# Nanobody variants against a bacterial PH domain-containing protein

The surface covered by the nanobody lay where a helix of the target met several strands and their adjoining loops, and it mixed hydrophobic side chains with basic ones. The target was a pleckstrin homology (PH) domain-containing protein from Actinomycetes. Nothing was measured experimentally: all structures and effects on binding were computed.

Target sequence: MPSIELDRERSVLRVTFSAFERLMMLRRRPLEVPFAAVTTVSAEPGWTSQVLGIRKGLVVSGYLKLATFRHPDGTRRLVTMRRGRPLLRIRLSQQTYDELLLSTPEAPALATALDRARGVSS

Starting nanobody sequence: QLQLVESGGGLVQAGGSMRLSCAASGSIIDYVDGWHRQAPGKQRELVAAIFRDATLYDDSVKGRFTISRDNTKNTVYLQMNSLKVEDTAVYYCARTGSGYGGNLDYWGQGTQVTVSS

Modelled complex:
């Protein structure tokens, strides 16, 4: 699962991927997103079955998604989702991805913290 | 056409060890190898995956199970130590093509692992 932290000094959300996640998603560096770019954030109890579109990366059906997706409507998502783990959903404006779907045991706490942080930065 | 054949399953006492093998036929340059299991009355779950030198484990087996791959034999292994009754399941190996689009999953027939108390 990725490491997710709020860098309050720089006002960015930082997502750091494991070696396996980096290989599956072809990423070399952490993903950084300004708090001001966050339009909504929520935590969900687990796996979502929403239609995501064409993938680049790994999907193990019903268990693991480590991929980027492009929906036919043009929505781009970065997804690190694991069955049985809470899901952090982050919608973004004017970023490479329109939405992040990130499994983490800290999803409820991060959703609250990020929602507060983005409201201050608006 | 890719075929996967599991071997090494059987009966073992709790606390014991067992090694599963998955021999592949056919040639696929870059893919993710994985082990999955399905206990009676439960959904199939991912146990471990390997791609190149990177590994991923389910939390329930981390520290007890080790996935490895021998590319010269085109074989993937699952070393299972400190086995528990809860590890009783049919174990499947799987290969997933890393890449763009489509479902490229290949599955073995499964091997039974039974852990007795």

On the target, the helix contributed A19, F20, L23 and M24. Most of the stretch from R55 to L66 was strand, and R82, R83 and R85 formed a basic cluster. Numbering is sequential along each chain and follows no antibody scheme. All mutations were in the binder, many in its complementarity-determining regions (CDRs). Each design was made from and compared with the best sequence so far, called the parent sequence.

## 1. A49P/L56D

In CDR2, A49 rested against target F20, and L56 against target F20 and R82. The pair of mutations was predicted to be harmless but no improvement, and was not kept. P49 still met target F20, while D56 formed a salt bridge with target R82, and binder D58 gained another with target R85. The new charge pairs may have offset the lost leucine packing.

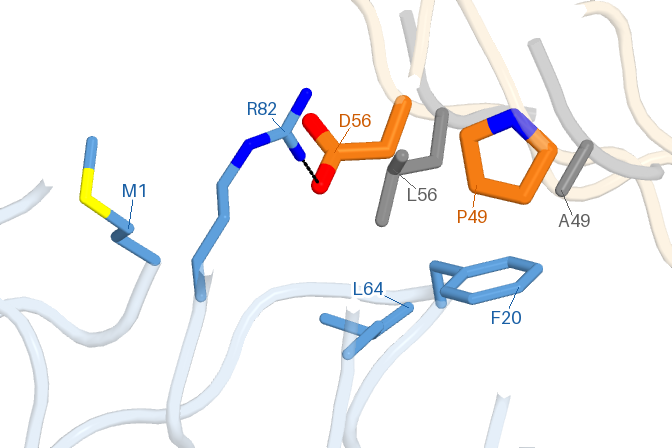
A49P/L56D near target F20, L64 and R82, with old side chains in gray, new ones in orange and target residues in blue. The close-ups each come from a single predicted structure, whose polar contacts are dashed; the description keeps to bonds found in a majority of the models.

## 2. V32Y/A54K

V32 in CDR1 lay against target F20, M24 and L58, and A54 in CDR2 touched target F20. The mutations were predicted to destabilize the complex, and the parent sequence was retained. The variant could not be placed reliably on the target. Either larger side chain might have crowded the hydrophobic patch, but their effects could not be separated.

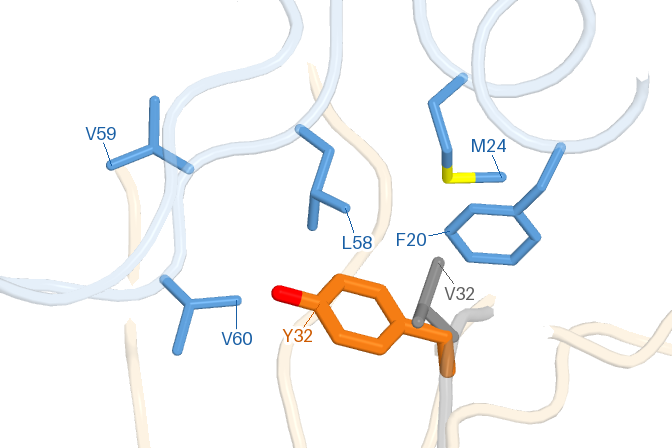
V32Y with target F20, M24, L58, V59 and V60.

## 3. F51W/G101Y

F51 in CDR2 covered target F20, L23 and M24, whereas G101 in CDR3 only grazed target I54 and R55. The modelled interaction got weaker, and the design was set aside. No dependable binding geometry emerged, so a poor fit of the added aromatic bulk, at either site, remained a conjecture.

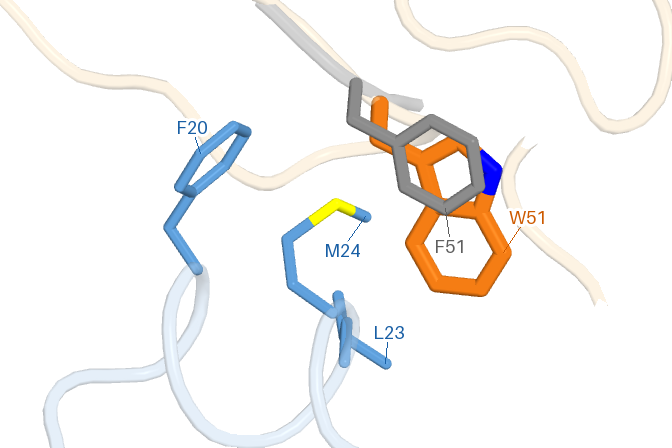
F51W beside target F20, L23 and M24.

## 4. D30N/S98I

Neither D30 in CDR1 nor S98 in CDR3 had a consistent contact with the target. The predicted effect of replacing them was positive, and this design became the parent sequence. N30 remained out of steady contact, but I98 packed against target M24 and G57, and binder D58 gained a hydrogen bond to target Y63. Isoleucine plausibly extended the hydrophobic interface where serine was too short and polar, although a contribution from D30N could not be excluded.

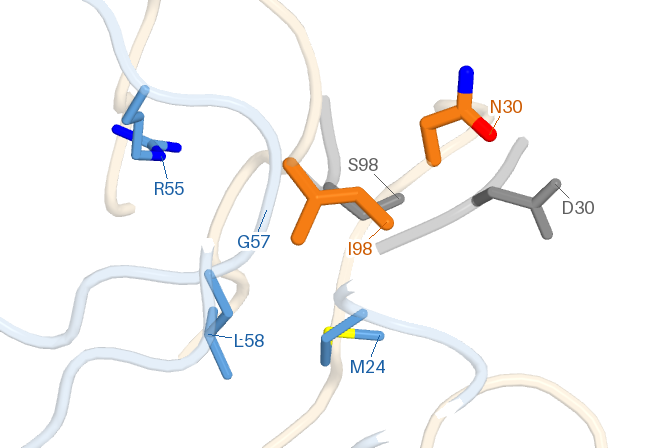
D30N/S98I with target M24, R55, G57 and L58.

## 5. Y57E

Y57 in CDR2 made only marginal contact with target R82. Glutamate here was predicted to be harmful and was not adopted. Despite its complementary charge, E57 formed no salt bridge with that arginine. Contacts were also lost between binder V32 and target F20, and between binder A54 and target A19, suggesting that the tyrosine helped position other parts of the binder.

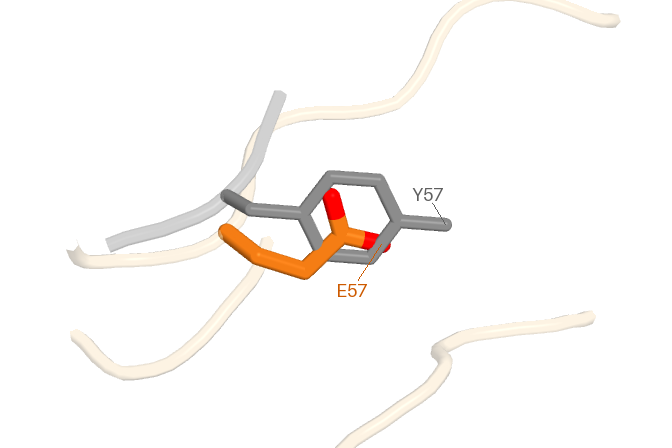
Y57E, with no target residue near enough to be drawn.

## 6. A54G/L56T

A54 sat against target A19 and F20, and L56 also touched target F20. The modelled interaction became much weaker, leaving the parent sequence in place. The variant had no well-defined position on the target. Both mutations removed nonpolar surface next to the helix, and glycine may also have loosened CDR2. Because position 56 had accepted aspartate in design 1, A54G was the likelier cause, though it was not tested alone.

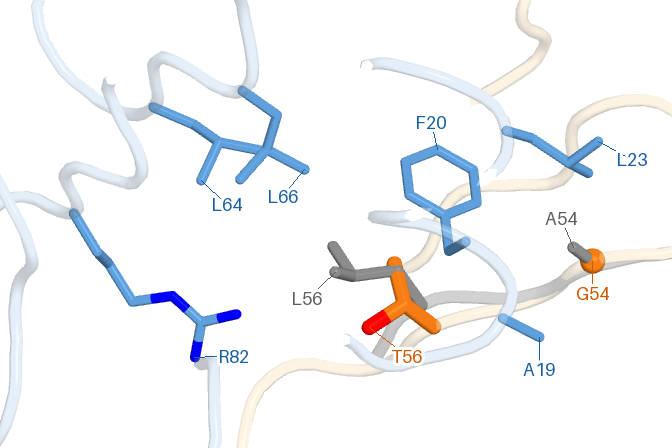
A54G/L56T laid onto the pose of the parent sequence, near target A19, F20, L23 and R82.

## 7. I50L/Y100L

I50 in CDR2 scarcely reached target F20, while Y100 in CDR3 leaned on target I54. The predicted effect was negative, and neither mutation was kept. L50 stayed at the margin, L100 touched target K56 instead, and binder A54 lost its contact with target A19. Altered branching at position 50 may have disturbed CDR2, but the leucine at position 100 could also have contributed.

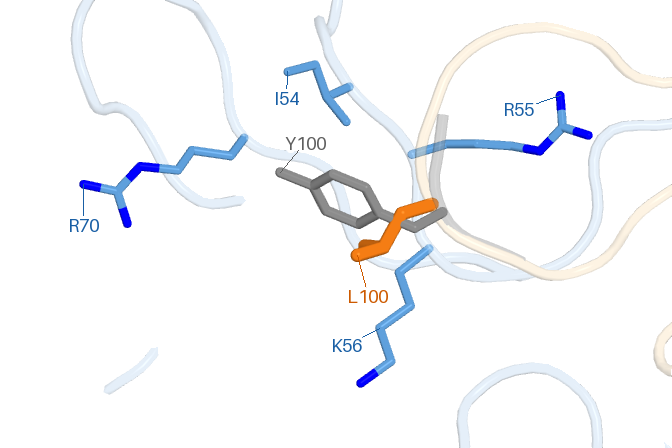
Y100L with target I54, R55, K56 and R70.

## 8. A54M/G102F

The methyl group of A54 met target A19 and F20, and G102 in CDR3 brushed target R55. Together the mutations were predicted to destabilize the complex severely, and they were discarded. No trustworthy model of the new contacts was obtained. Methionine may have been too long for the space beside the helix, or phenylalanine may have disrupted a loop shape that depended on glycine.

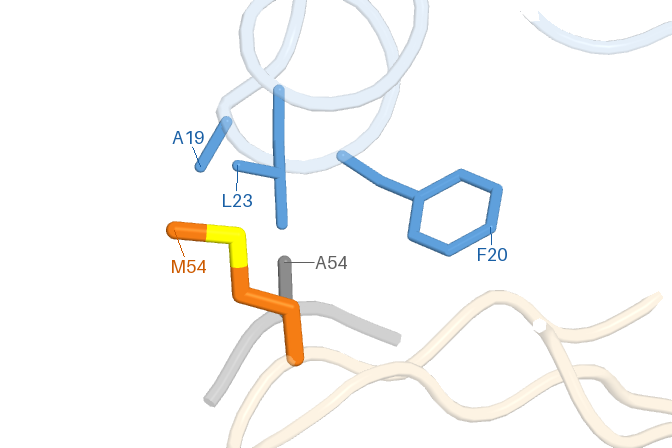
A54M beside target A19, F20 and L23.

## 9. G97V

G97 in CDR3 made a hydrogen bond through its backbone to target R55. The predicted effect of valine was neutral, so the parent sequence stood. V97 kept the same bond, as might be expected of an interaction that needs no particular side chain, and its added carbons found no new partner.

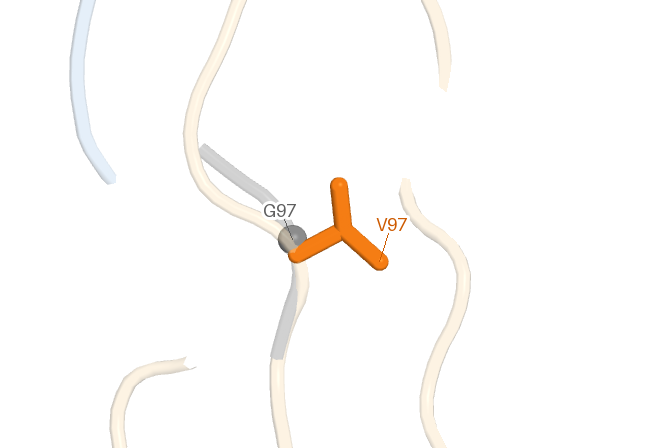
G97V, which had no target residue close enough to show.

## 10. F51Y

In the parent sequence, F51 packed against target L23 and M24. Tyrosine was predicted to stabilize the complex and was carried forward. Y51 kept both contacts, and elsewhere binder D58 gained a salt bridge with target R82. The ring evidently preserved the fit against the helix. No hydrogen bond from the new hydroxyl to the target was seen, so the benefit may have come indirectly, through a small adjustment of CDR2.

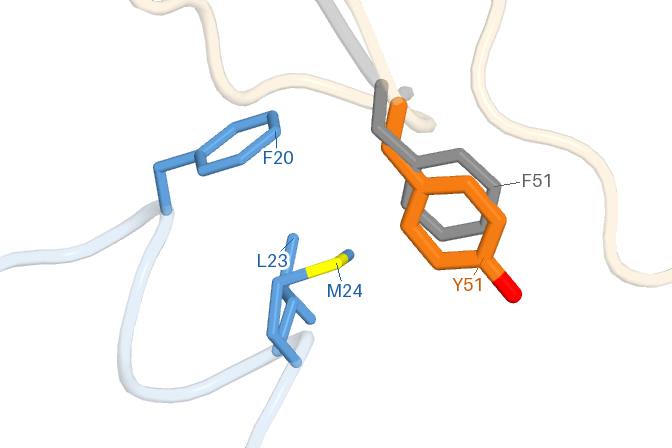
F51Y with target F20, L23 and M24.

## 11. V32F/Y51F

V32 was nestled among target F20, M24 and L58, and Y51 lay on target L23 and M24. This combination was predicted to be very harmful and was rejected. Its placement on the target was uncertain. Undoing F51Y presumably accounted for part of the loss. As in design 2, an aromatic ring at position 32 may also have overfilled a space suited to valine.

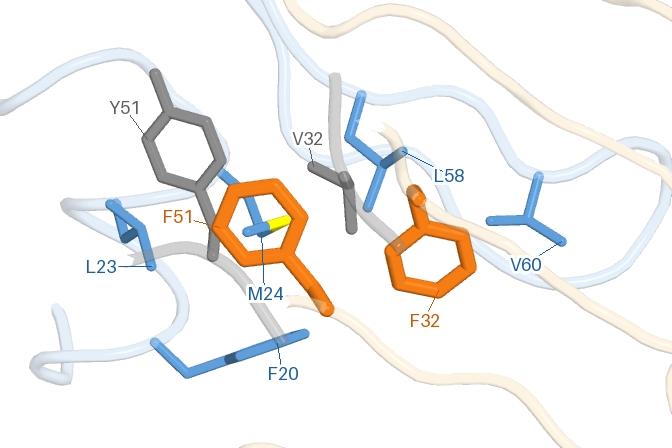
V32F/Y51F with target F20, L23, M24, L58 and V60.

## 12. Y31S/I98Y

Y31 in CDR1 had no lasting contact with the target, whereas I98 touched target M24, G57 and L58. The predicted effect was strongly negative, and the parent sequence was unchanged. Y98 kept that packing and even added hydrogen bonds to the backbone of target L23 and M24. Other contacts were rearranged: binder D58 replaced D59 as the partner of target R85, and binder A54 parted from target A19. These exchanges did not readily explain so large a loss.

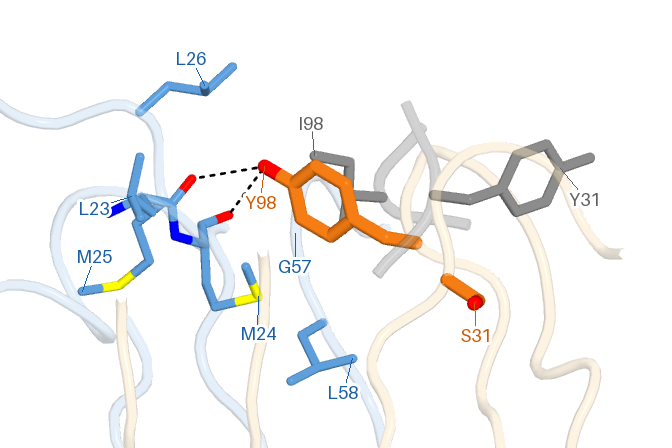
Y31S/I98Y with target L23 to L26, G57 and L58.

## 13. I98Y

Here I98, which lay against target M24, G57 and L58, was mutated alone. The modelled interaction got weaker, and isoleucine was retained. Y98 reached the same residues, but despite some gains elsewhere, binder A54 lost target A19 and binder D59 lost its salt bridge with target R85. The larger ring may have nudged the binder out of its preferred fit. The heavier loss in design 12 implied that Y31S did additional harm there, perhaps because Y31 supported the binder's own loops.

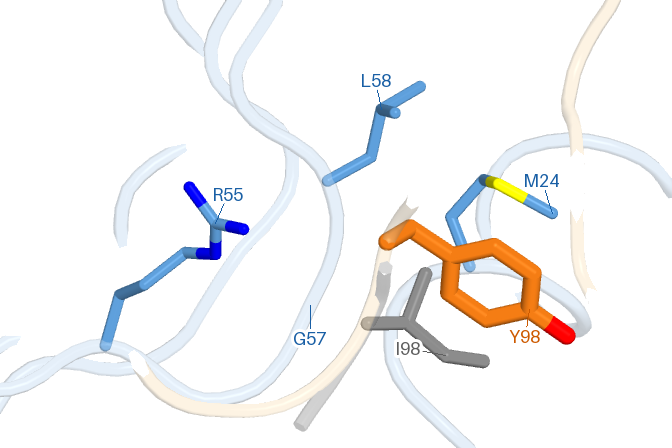
I98Y beside target M24, R55, G57 and L58.

## 14. A49V/G99K

A49 contacted target F20, and G99 in CDR3 skimmed target R55, K56 and G57. The modelled interaction was essentially unchanged, and the mutations were not carried forward. V49 still met target F20, K99 remained peripheral, and binder R52 picked up a contact with target L23. Taken with design 1, this suggested that position 49 could hold several compact nonpolar residues.

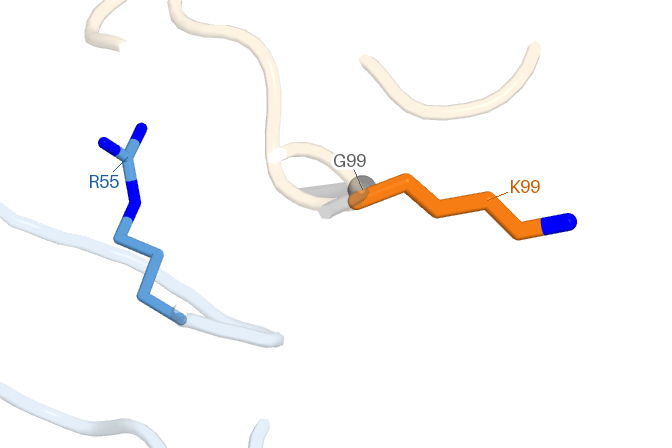
G99K near target R55.

## 15. T55L

T55 in CDR2 had only a glancing contact with target F20. Leucine was predicted to destabilize the complex, so threonine stayed. L55 engaged the target no more closely, and the contacts offered no explanation. A small, polar, β-branched residue may have better suited the local shape of CDR2.

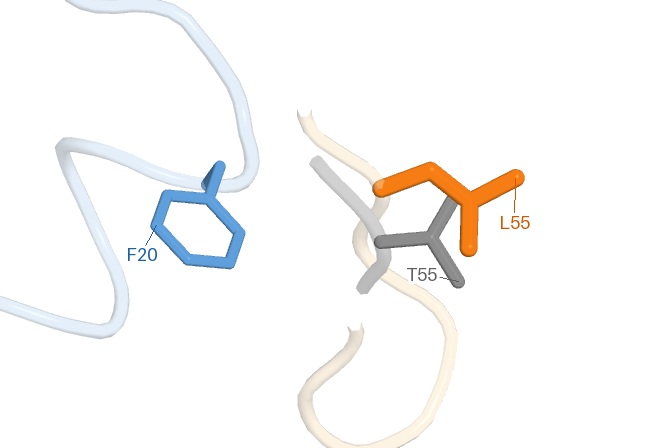
T55L near target F20.

## 16. A54W/T96E

A54 adjoined target A19 and F20, while T96 in CDR3 rested on target L58. The mutations were predicted to be highly harmful and were dropped. The binder shifted on the target: W54 touched target F20 and L64, and E96 left target L58 for V60 and S61, hydrogen bonding to the latter. Binder V32 and A49 both lost target F20, and binder Q43 lost its hydrogen bond to target R83. Bulk beside the helix, a charge beside a leucine, or both probably displaced the binder, and the new contacts did not compensate.

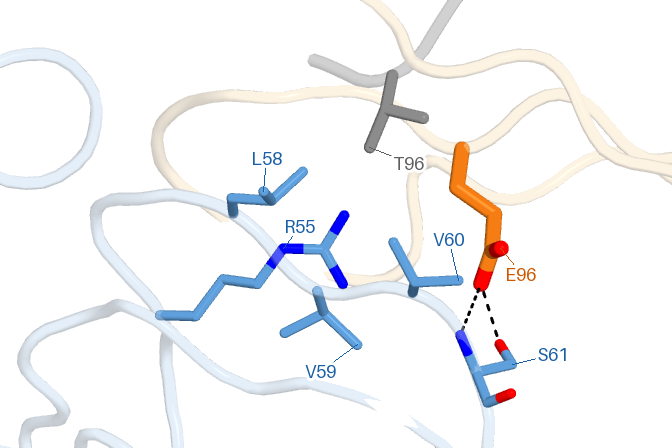
T96E with target R55, L58, V59, V60 and S61.

## 17. Y51E

The ring of Y51 lay across target L23 and M24. With glutamate in its place, the modelled interaction became far weaker, and tyrosine was kept. E51 touched the same residues, so the difference probably lay in the chemistry of the contact. A carboxylate is costly to remove from water, and these nonpolar side chains offered it no compensating charge.

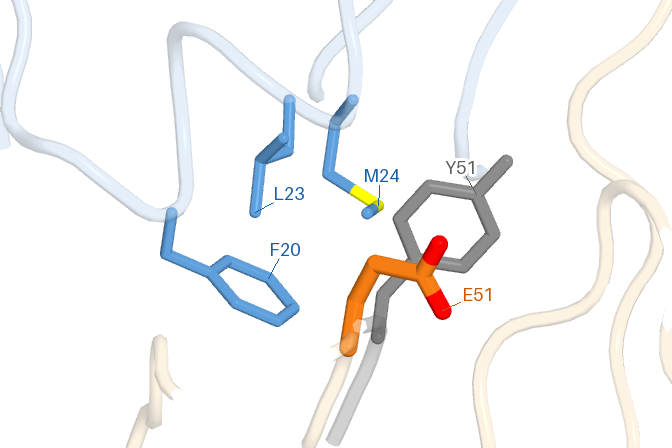
Y51E beside target F20, L23 and M24.

## 18. R52L/T96I

R52 in CDR2 barely reached target L23, and T96 packed against target L58. The pair was predicted to stabilize the complex greatly, and the design became the parent sequence. L52 now packed against target L23, I96 kept the contact with target L58, and binder Y51 also reached target F20. Leucine replaced a charged group next to the hydrophobic helix, while isoleucine kept the branching of threonine without its hydroxyl. Both plausibly improved the match of nonpolar surfaces, but their shares were not resolved.

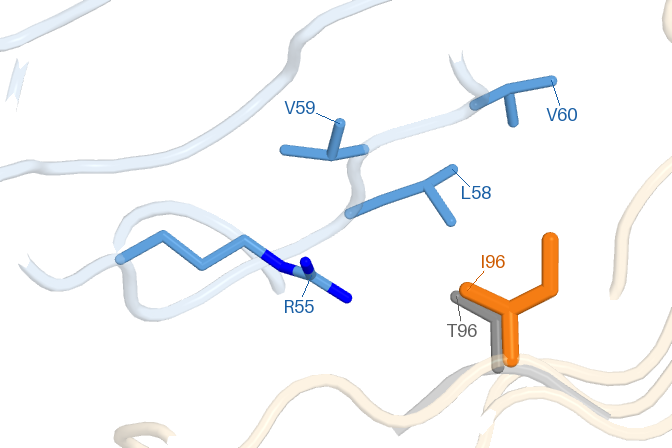
T96I with target R55, L58, V59 and V60.

## 19. Y100E

Y100 lay against target K56. Glutamate was predicted to be harmless without being helpful, and it was not adopted. E100 formed a salt bridge with target R70, and binder G101 gained a backbone hydrogen bond with target R55. At this basic edge of the site, the polar interactions appeared roughly to balance the lost aromatic contact.

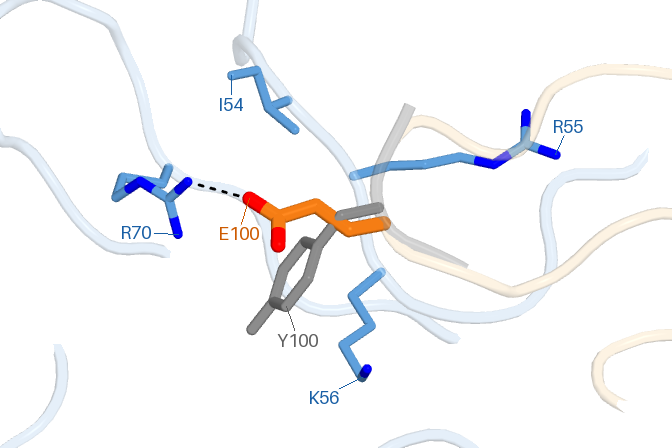
Y100E with target I54, R55, K56 and R70.

## The highest-ranked design

Design 18 was the best of the series, with a modelled interaction much stronger than that of the starting nanobody. It carried D30N/F51Y/R52L/T96I/S98I.

Final sequence: QLQLVESGGGLVQAGGSMRLSCAASGSIINYVDGWHRQAPGKQRELVAAIYLDATLYDDSVKGRFTISRDNTKNTVYLQMNSLKVEDTAVYYCARIGIGYGGNLDYWGQGTQVTVSS

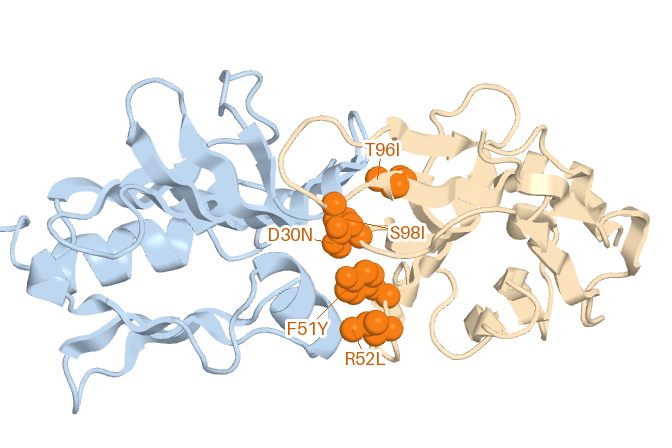
The whole final complex, with the target in pale blue, the binder in pale orange and the side chains that differ from the start as orange spheres.

## What the target wants from a binder

The predictions favored close nonpolar coverage of target F20, L23, M24 and L58. On the binder, this meant an aromatic ring at position 51, preferably tyrosine, and branched aliphatic side chains at positions 32, 52, 96 and 98. Single mutations supported Y51 over phenylalanine and glutamate, and I98 over tyrosine, whereas L52 and I96 were supported only as a pair. Binder A49, A54 and L56 completed the packing around target F20. Every design that replaced V32 or A54 fared worse, although each also carried a second mutation.

Polar contacts surrounded this core in the final model. Binder D58, D59 and D105 paired with target R82, R85 and R55, respectively, and framework residues 43 to 46 met target Y63 and R83. Additional salt bridges from binder positions 56 and 100 brought no net predicted gain, and positions 49, 97 and 99 tolerated the substitutions tried.

The predictions argued against placing a charge on the hydrophobic patch, most clearly at binder position 51 and possibly at 96, and against large side chains at positions 32, 54 and 98. They also favored keeping binder Y31, T55 and Y57, whose replacement was costly even though they had little direct contact with the target.